The starting design is a nanobody (VHH) modelled against a DUF433 domain-containing protein from Cyanophyceae. It sits across a largely helical patch of the target, using all three CDRs and part of its framework.

Target sequence: MALASNGQTAIIRTERGLTIADTRITLYDVMDYLKAQYPPKFIRDAFNFTDAQIHAALSYIETHRTEVESEYQEV

Starting nanobody sequence: EVQLVESGGGLVQPGRSLTLSCAASGSIDDSYIMGWYRQAPGKQRELVAAIFGDGTYYADSVKGRFTISRDNAKNSIYLQMNSLRPEDTALYYCARRGLYNPRKSYWGQGTQVTVSS

Here is the predicted structure of the unmutated complex.
């Protein structure tokens, strides 16, 4: 499945940082919930994301872990 | 600032039930994510159950036995714990997080649950 290809355009950089396209939710917001042990389905439902949106966020975090983690520390 | 106070813990025999309560000093309406965590000695704190709006989550170890609920009029959440087991023994904490800034979380001091013969 090429969800990462959809995620490339689904994750954009805004003035708020790495952001899920068509939302105001950043990857750092998603990171907060992951670190608090919330499962992806809960995060999806809390933010009213589609499966594609939550999967794109998770895929981006895993494949760009160092970049995302570094920026997370600064927000 | 919000303060959270847990209650309802105690010593119970395996197979029995307990209801934990968490009273908040401020609003815990549907815009907040409320959760129960637990920590046993020597283990990491783990998320047990959470509620946001109509959505709920349970850890696999408690699914089918525990039920989280919210009473907005009383600014409280509850954890109904049925069929308790010795491995449920832990200090149970209530937590509140805002949807958009979950790092600014508020925690109670915890209520002890001990399941033992």

Numbering is sequential along each chain and follows no antibody scheme. Binder I33, A50, F52 and Y57 gather around target F42, while framework Y37, R45 and L47 meet target A36, Q37 and Y38. CDR3 lies over target Y33 and F47, and its R103 forms a salt bridge with target D32. All structures and binding outcomes here are computational estimates, and none has been measured.

Each variant is made from the best design so far, called the incumbent. The first carries D30S, at a CDR1 aspartate with no steady hold on the target. Predicted affinity is essentially unchanged, and the starting design remains the incumbent. Serine makes no lasting contact either, which suggests that the position lies outside the interface.

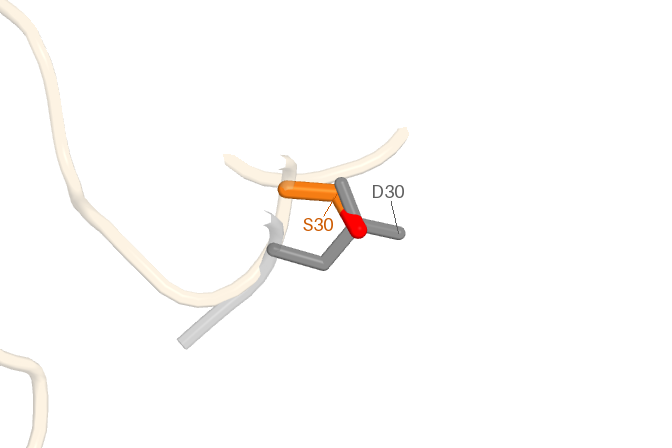
D30S is shown with the old side chain gray and the new one orange; target residues, blue in close-ups, are too distant to be drawn. Each close-up shows one of several predicted models, with close polar atoms joined by dashes; the text goes by what most predictions agree on, which may be fewer bonds.

The next variant combines I33Y, F52Y, L99W and R103S. Binder I33 touches target Y33, Y38 and F42; binder F52 and L99 share target A46; and binder R103 engages target D32, Y72 and V75. Predicted affinity decreases. No reliable pose emerges, so added bulk and removal of the salt-bridging arginine are only possible causes.

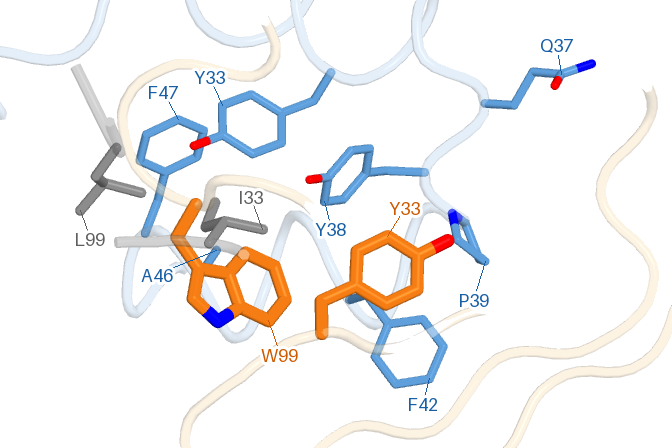
Binder L99W and I33Y are shown near target Y33, Y38, F42, A46 and F47.

L99R replaces a CDR3 leucine that rests against target A46 and F47 and hydrogen-bonds through its backbone to target Y33. Predicted affinity increases greatly, and this variant becomes the incumbent. Arginine keeps the backbone bond and the A46 contact, gives up F47, and adds a hydrogen bond to the backbone of target A46. That bond may explain the gain, since exposed carbonyls near a helix end suit a positively charged donor, although hydrogen bonds elsewhere also rearrange.

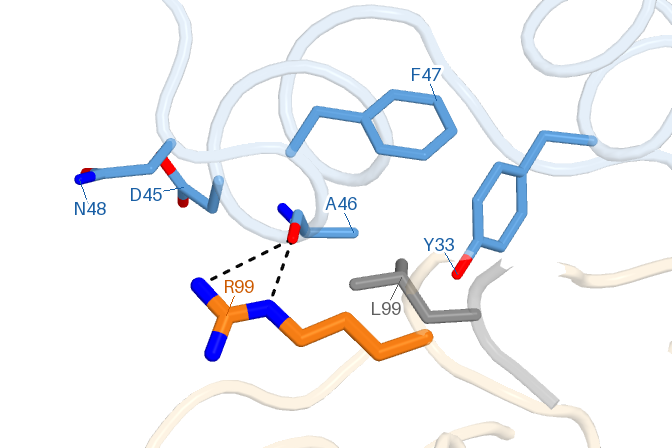
Binder L99R is shown with target Y33, D45, A46, F47 and N48.

P102V changes the CDR3 proline that lies against target D32 and Y33. The result is a large decrease in predicted affinity. Valine touches the same residues, so the contacts do not explain the loss. Proline restricts the backbone and may hold the loop in a shape that fits the target.

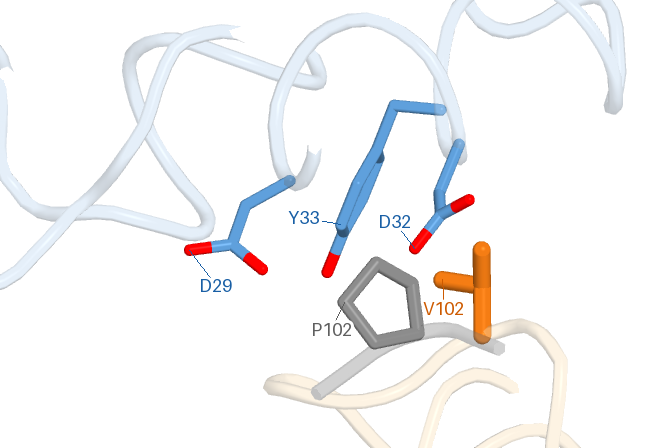
Binder P102V is shown beside target D29, D32 and Y33.

I33L, Y57W, R97I and R99V are tried together. Binder I33 and Y57 flank target F42, binder R97 grazes target A36 and Y38, and binder R99 bonds to the backbone of target A46. Predicted affinity decreases sharply. Tryptophan adds contact with target K41 and isoleucine settles on target Y38, but leucine loses target Y33 and valine loses target A46. These losses plausibly outweigh the gains, though no single replacement can be blamed.

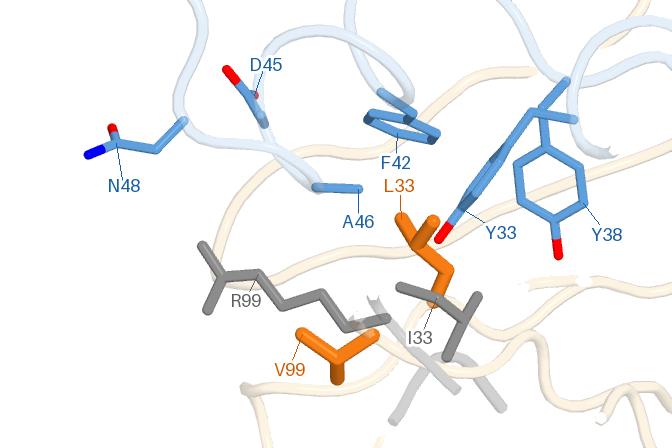
Binder R99V and I33L are shown among target Y33, Y38, F42 and A46.

Y100I exchanges the CDR3 tyrosine that leans on target F47. Predicted affinity decreases. Isoleucine only brushes target D32, so the shorter, branched side chain appears unable to reach the surface that the ring covers.

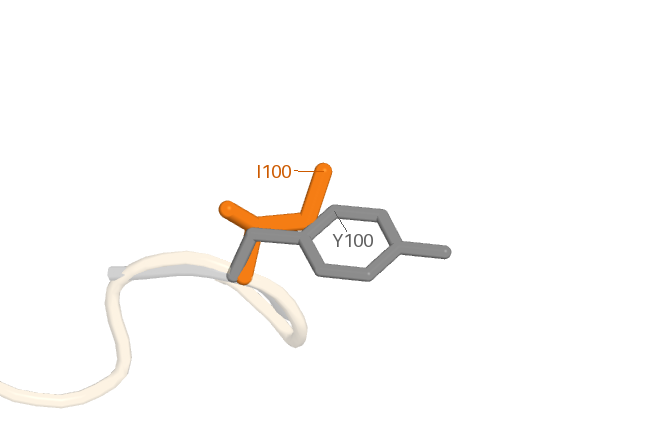
Y100I is shown with the old binder laid onto the new pose and no target residue near enough to draw.

P102T puts threonine in place of the proline contacting target D32 and Y33. This variant shows a large decrease in predicted affinity. Threonine retains target Y33 but loses D32. Because valine keeps both and also fares badly, loss of the proline ring is the likelier common cause.

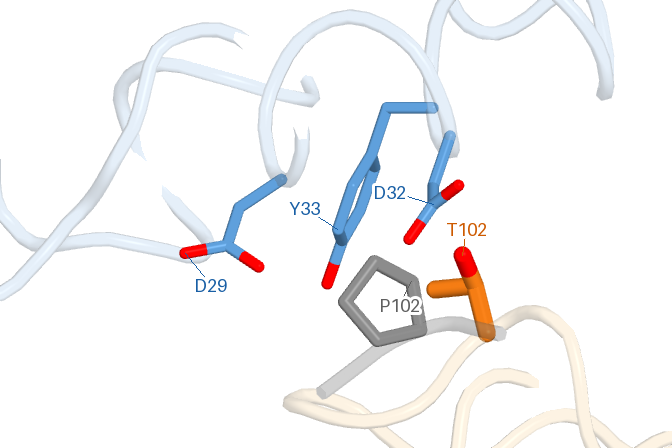
Binder P102T is shown beside target D29, D32 and Y33.

Another variant joins A50W, R97L, R99M and P102H. In the incumbent, A50 sits against target Y38 and F42, R97 skims target A36 and Y38, R99 bonds to target Y33 and A46, and P102 meets target D32 and Y33. Predicted affinity decreases steeply, and the binder cannot be placed with confidence. Losing the proline is already costly in the single replacements, and tryptophan may crowd the space that alanine occupies.

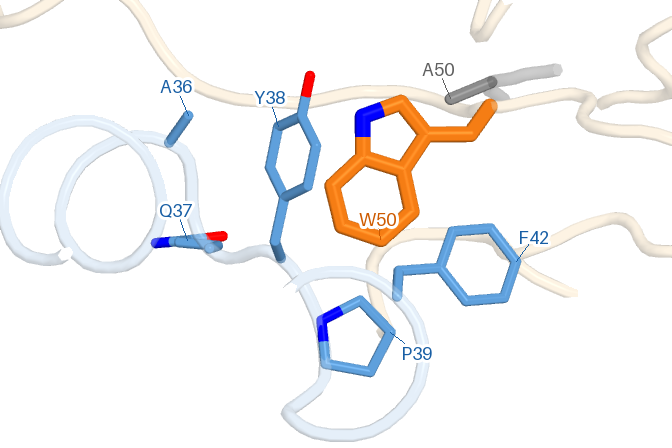
Binder A50W is shown with target A36, Q37, Y38, P39 and F42.

I33F, A50M, F52Y and R97M alter residues around the target's aromatic patch. Binder I33 and A50 both touch target Y38 and F42, binder F52 covers target F42, D45 and A46, and binder R97 makes only glancing contact. Predicted affinity stays about level, so the L99R design remains the incumbent. Phenylalanine trades target Y33 for A46, binder M50 trades target Y38 for P39, and binder M97 lies on target Y38. The patch seems to accept more than one hydrophobic arrangement, although gains and losses may be cancelling.

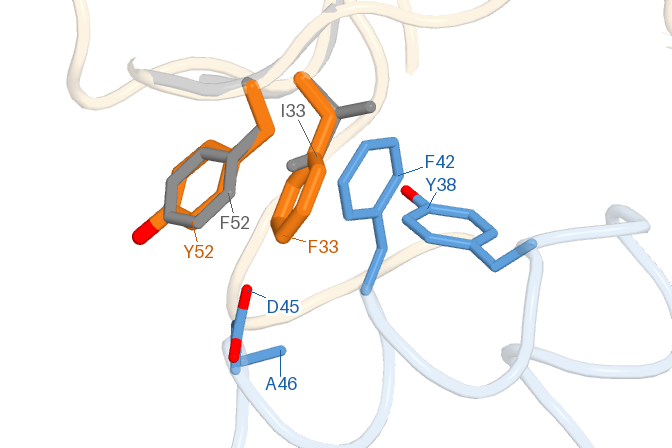
I33F and F52Y are shown near target Y38, F42, D45 and A46, with the old binder laid onto the new pose.

Y57R replaces the CDR2 tyrosine lying against target P39 and F42. A decrease in predicted affinity follows. Arginine reaches the same residues, so the contacts alone give no reason. A flat ring probably suits these nonpolar surfaces better than a flexible, charged chain does.

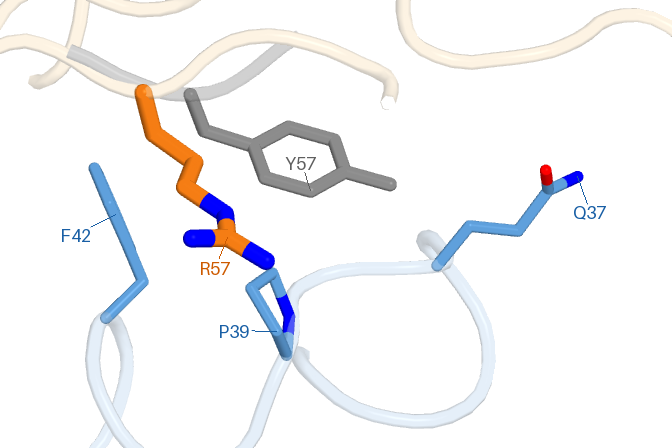
Binder Y57R is shown with target Q37, P39 and F42.

The next combination is I33Y, R97K, R99W and P102W. Binder I33, R99 and P102 all contact target Y33, while binder R97 lightly meets target A36 and Y38. Predicted affinity decreases greatly. There is no dependable pose to interpret, but several large rings around one target tyrosine could clash, and both the proline and the arginine at 99 are gone.

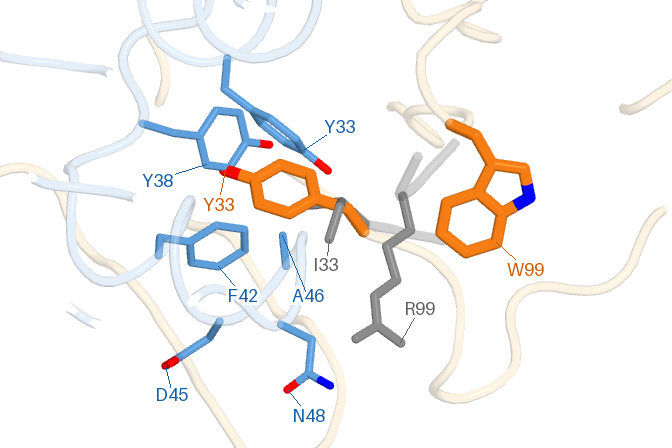
R99W and I33Y are shown near target Y33, Y38, F42 and A46, with the variant laid onto the incumbent's pose.

Y100V substitutes valine for the tyrosine that contacts target F47. Predicted affinity decreases by a wide margin. Valine scarcely reaches target D32, and the pose shifts, with framework R45 and L47 losing contacts with target Q37. Together with Y100I, this suggests that a large side chain here helps seat the whole nanobody.

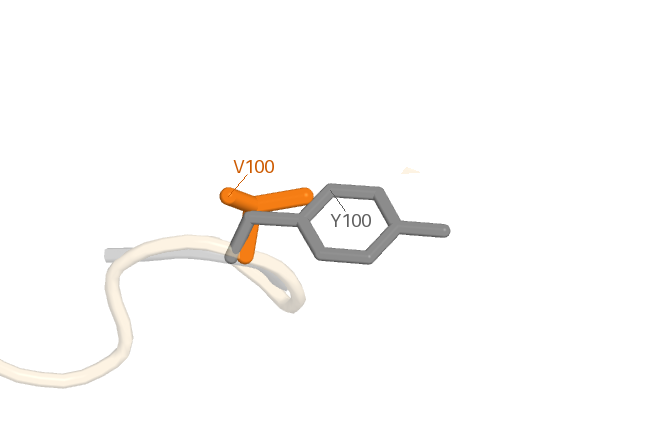
Y100V is shown with the old binder laid onto the new pose and no target residue within drawing range.

R99S shortens the arginine that rests on target A46 and bonds to its backbone. Predicted affinity decreases sharply. Serine still touches A46 and keeps its own backbone bond to target Y33, but the hydrogen bond to A46 disappears, as do some contacts elsewhere. Polarity alone is apparently insufficient without the length to reach across this site.

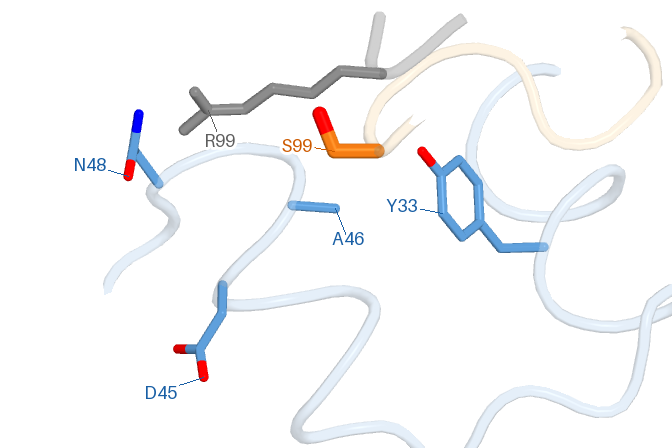
Binder R99S is shown with target Y33, D45, A46 and N48.

I33V, F52Y, G55L and R99L come as a set. Binder I33 touches target Y33, Y38 and F42; binder F52 covers target F42, D45 and A46; binder G55 has no steady contact; and binder R99 bonds to target Y33 and A46. Predicted affinity increases, and all four replacements pass into the new incumbent. Valine keeps the partners of isoleucine, binder Y52 retains only target A46, and binder L55 now covers target F42, D45 and A46. The restored binder L99 lies against target Y33, A46 and F47. The new hydrophobic surface at 55 is a plausible contributor, but no variant isolates it. Leucine at 99 fares far worse than arginine in the starting background, so the other replacements appear to offset that cost or change what the position prefers.

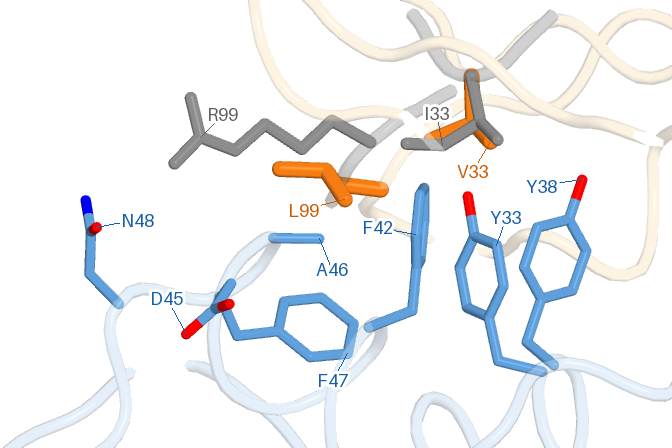
Binder R99L and I33V are shown among target Y33, Y38, F42, A46 and F47.

G35Y, Y57F, R97I and R103M are made on this incumbent. Its G35 just reaches target Y38, Y57 touches target P39 and F42, R97 now rests on target Y33 and A36, and R103 engages target D32, Y72 and V75. The decrease in predicted affinity is large, and the pose is uncertain. Methionine cannot form the salt bridge, and tyrosine may not fit where glycine does, but these effects cannot be separated.

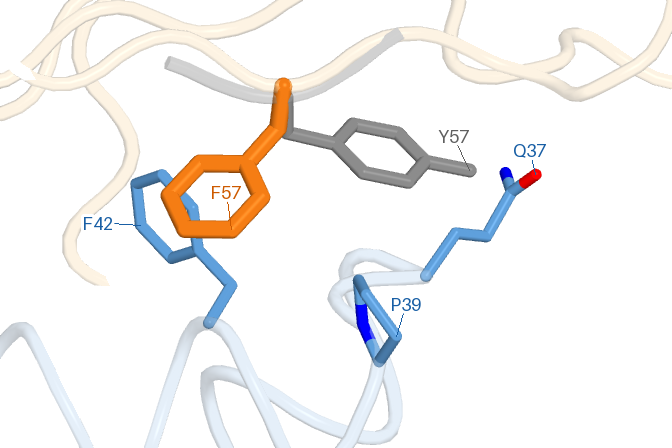
Y57F is shown near target Q37, P39 and F42, with the variant laid onto the incumbent's pose.

L55Y, L99N, Y100Q and R103N span CDR2 and CDR3. The leucines share target A46 and touch target F42 and F47 respectively, binder Y100 now lies on target R24 and I25, and binder R103 pairs with target D32. Predicted affinity decreases greatly, with no trustworthy placement of the binder. The neutral amides probably sacrifice both hydrophobic contact and charge pairing.

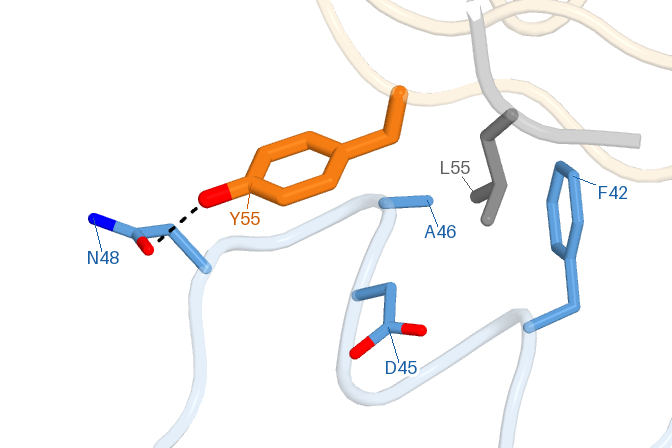
Binder L55Y is shown with target F42, D45, A46 and N48.

Y52H, L55V, Y57F and R97S make up the next variant. Binder Y52 touches target A46, L55 covers target F42, D45 and A46, Y57 meets target P39 and F42, and R97 rests on target Y33 and A36. Predicted affinity decreases, and the incumbent stands. Histidine gains a hydrogen bond to the backbone of target A46, and phenylalanine keeps the existing contacts, but valine loses A46 and serine has no steady partner. The reduced packing may outweigh the new bond.

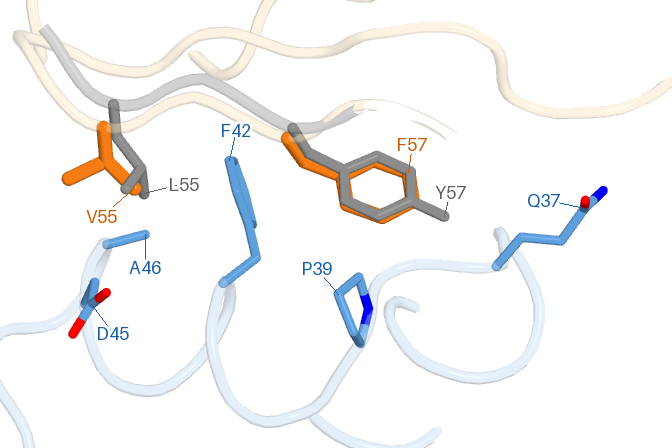
Binder L55V and Y57F are shown with target Q37, P39, F42, D45 and A46.

The best design overall carries I33V, F52Y and G55L relative to the start, with position 99 back at leucine after a period as arginine. Its predicted affinity is far higher than that of the starting design, and its interface is modelled with moderate confidence.

Final nanobody sequence: EVQLVESGGGLVQPGRSLTLSCAASGSIDDSYVMGWYRQAPGKQRELVAAIYGDLTYYADSVKGRFTISRDNAKNSIYLQMNSLRPEDTALYYCARRGLYNPRKSYWGQGTQVTVSS

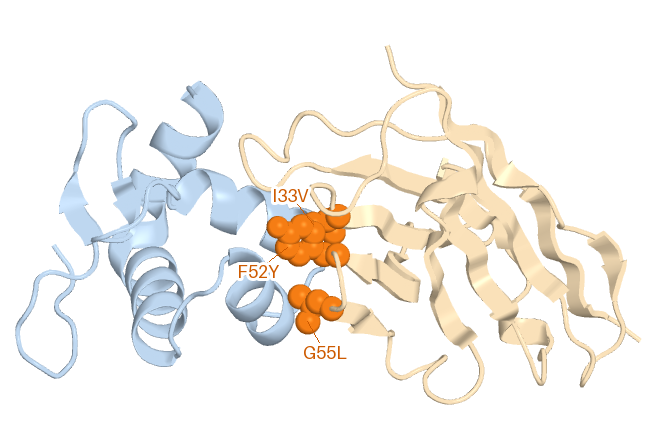
The final complex is shown with the target pale blue, the binder pale orange and the side chains that differ from the start as orange spheres.

The predictions favor a binder that covers target Y33, Y38, F42 and A46 with closely fitting hydrophobic side chains. In the best design these are a modest aliphatic residue at binder position 33, alanine at 50, aromatic rings at 52 and 57, and leucine at 55, although the replacements at 33, 52 and 55 are supported only as a group. Polar contacts border this patch: framework Y37, R45 and L47 hydrogen-bond to target A36 or Q37, and binder R103 pairs with target D32. Every variant lacking that arginine loses predicted affinity, but each also carries other replacements.

The clearest preferences lie in CDR3. Binder position 99 favors an arginine that reaches the backbone of target A46, or a leucine when accompanied by V33, Y52 and L55. Position 100 favors the large tyrosine ring, and 102 favors proline. The predictions argue against serine at 99, short branched side chains at 100 or 102, arginine at 57, and combinations that bring tryptophan into positions 50, 99 or 102.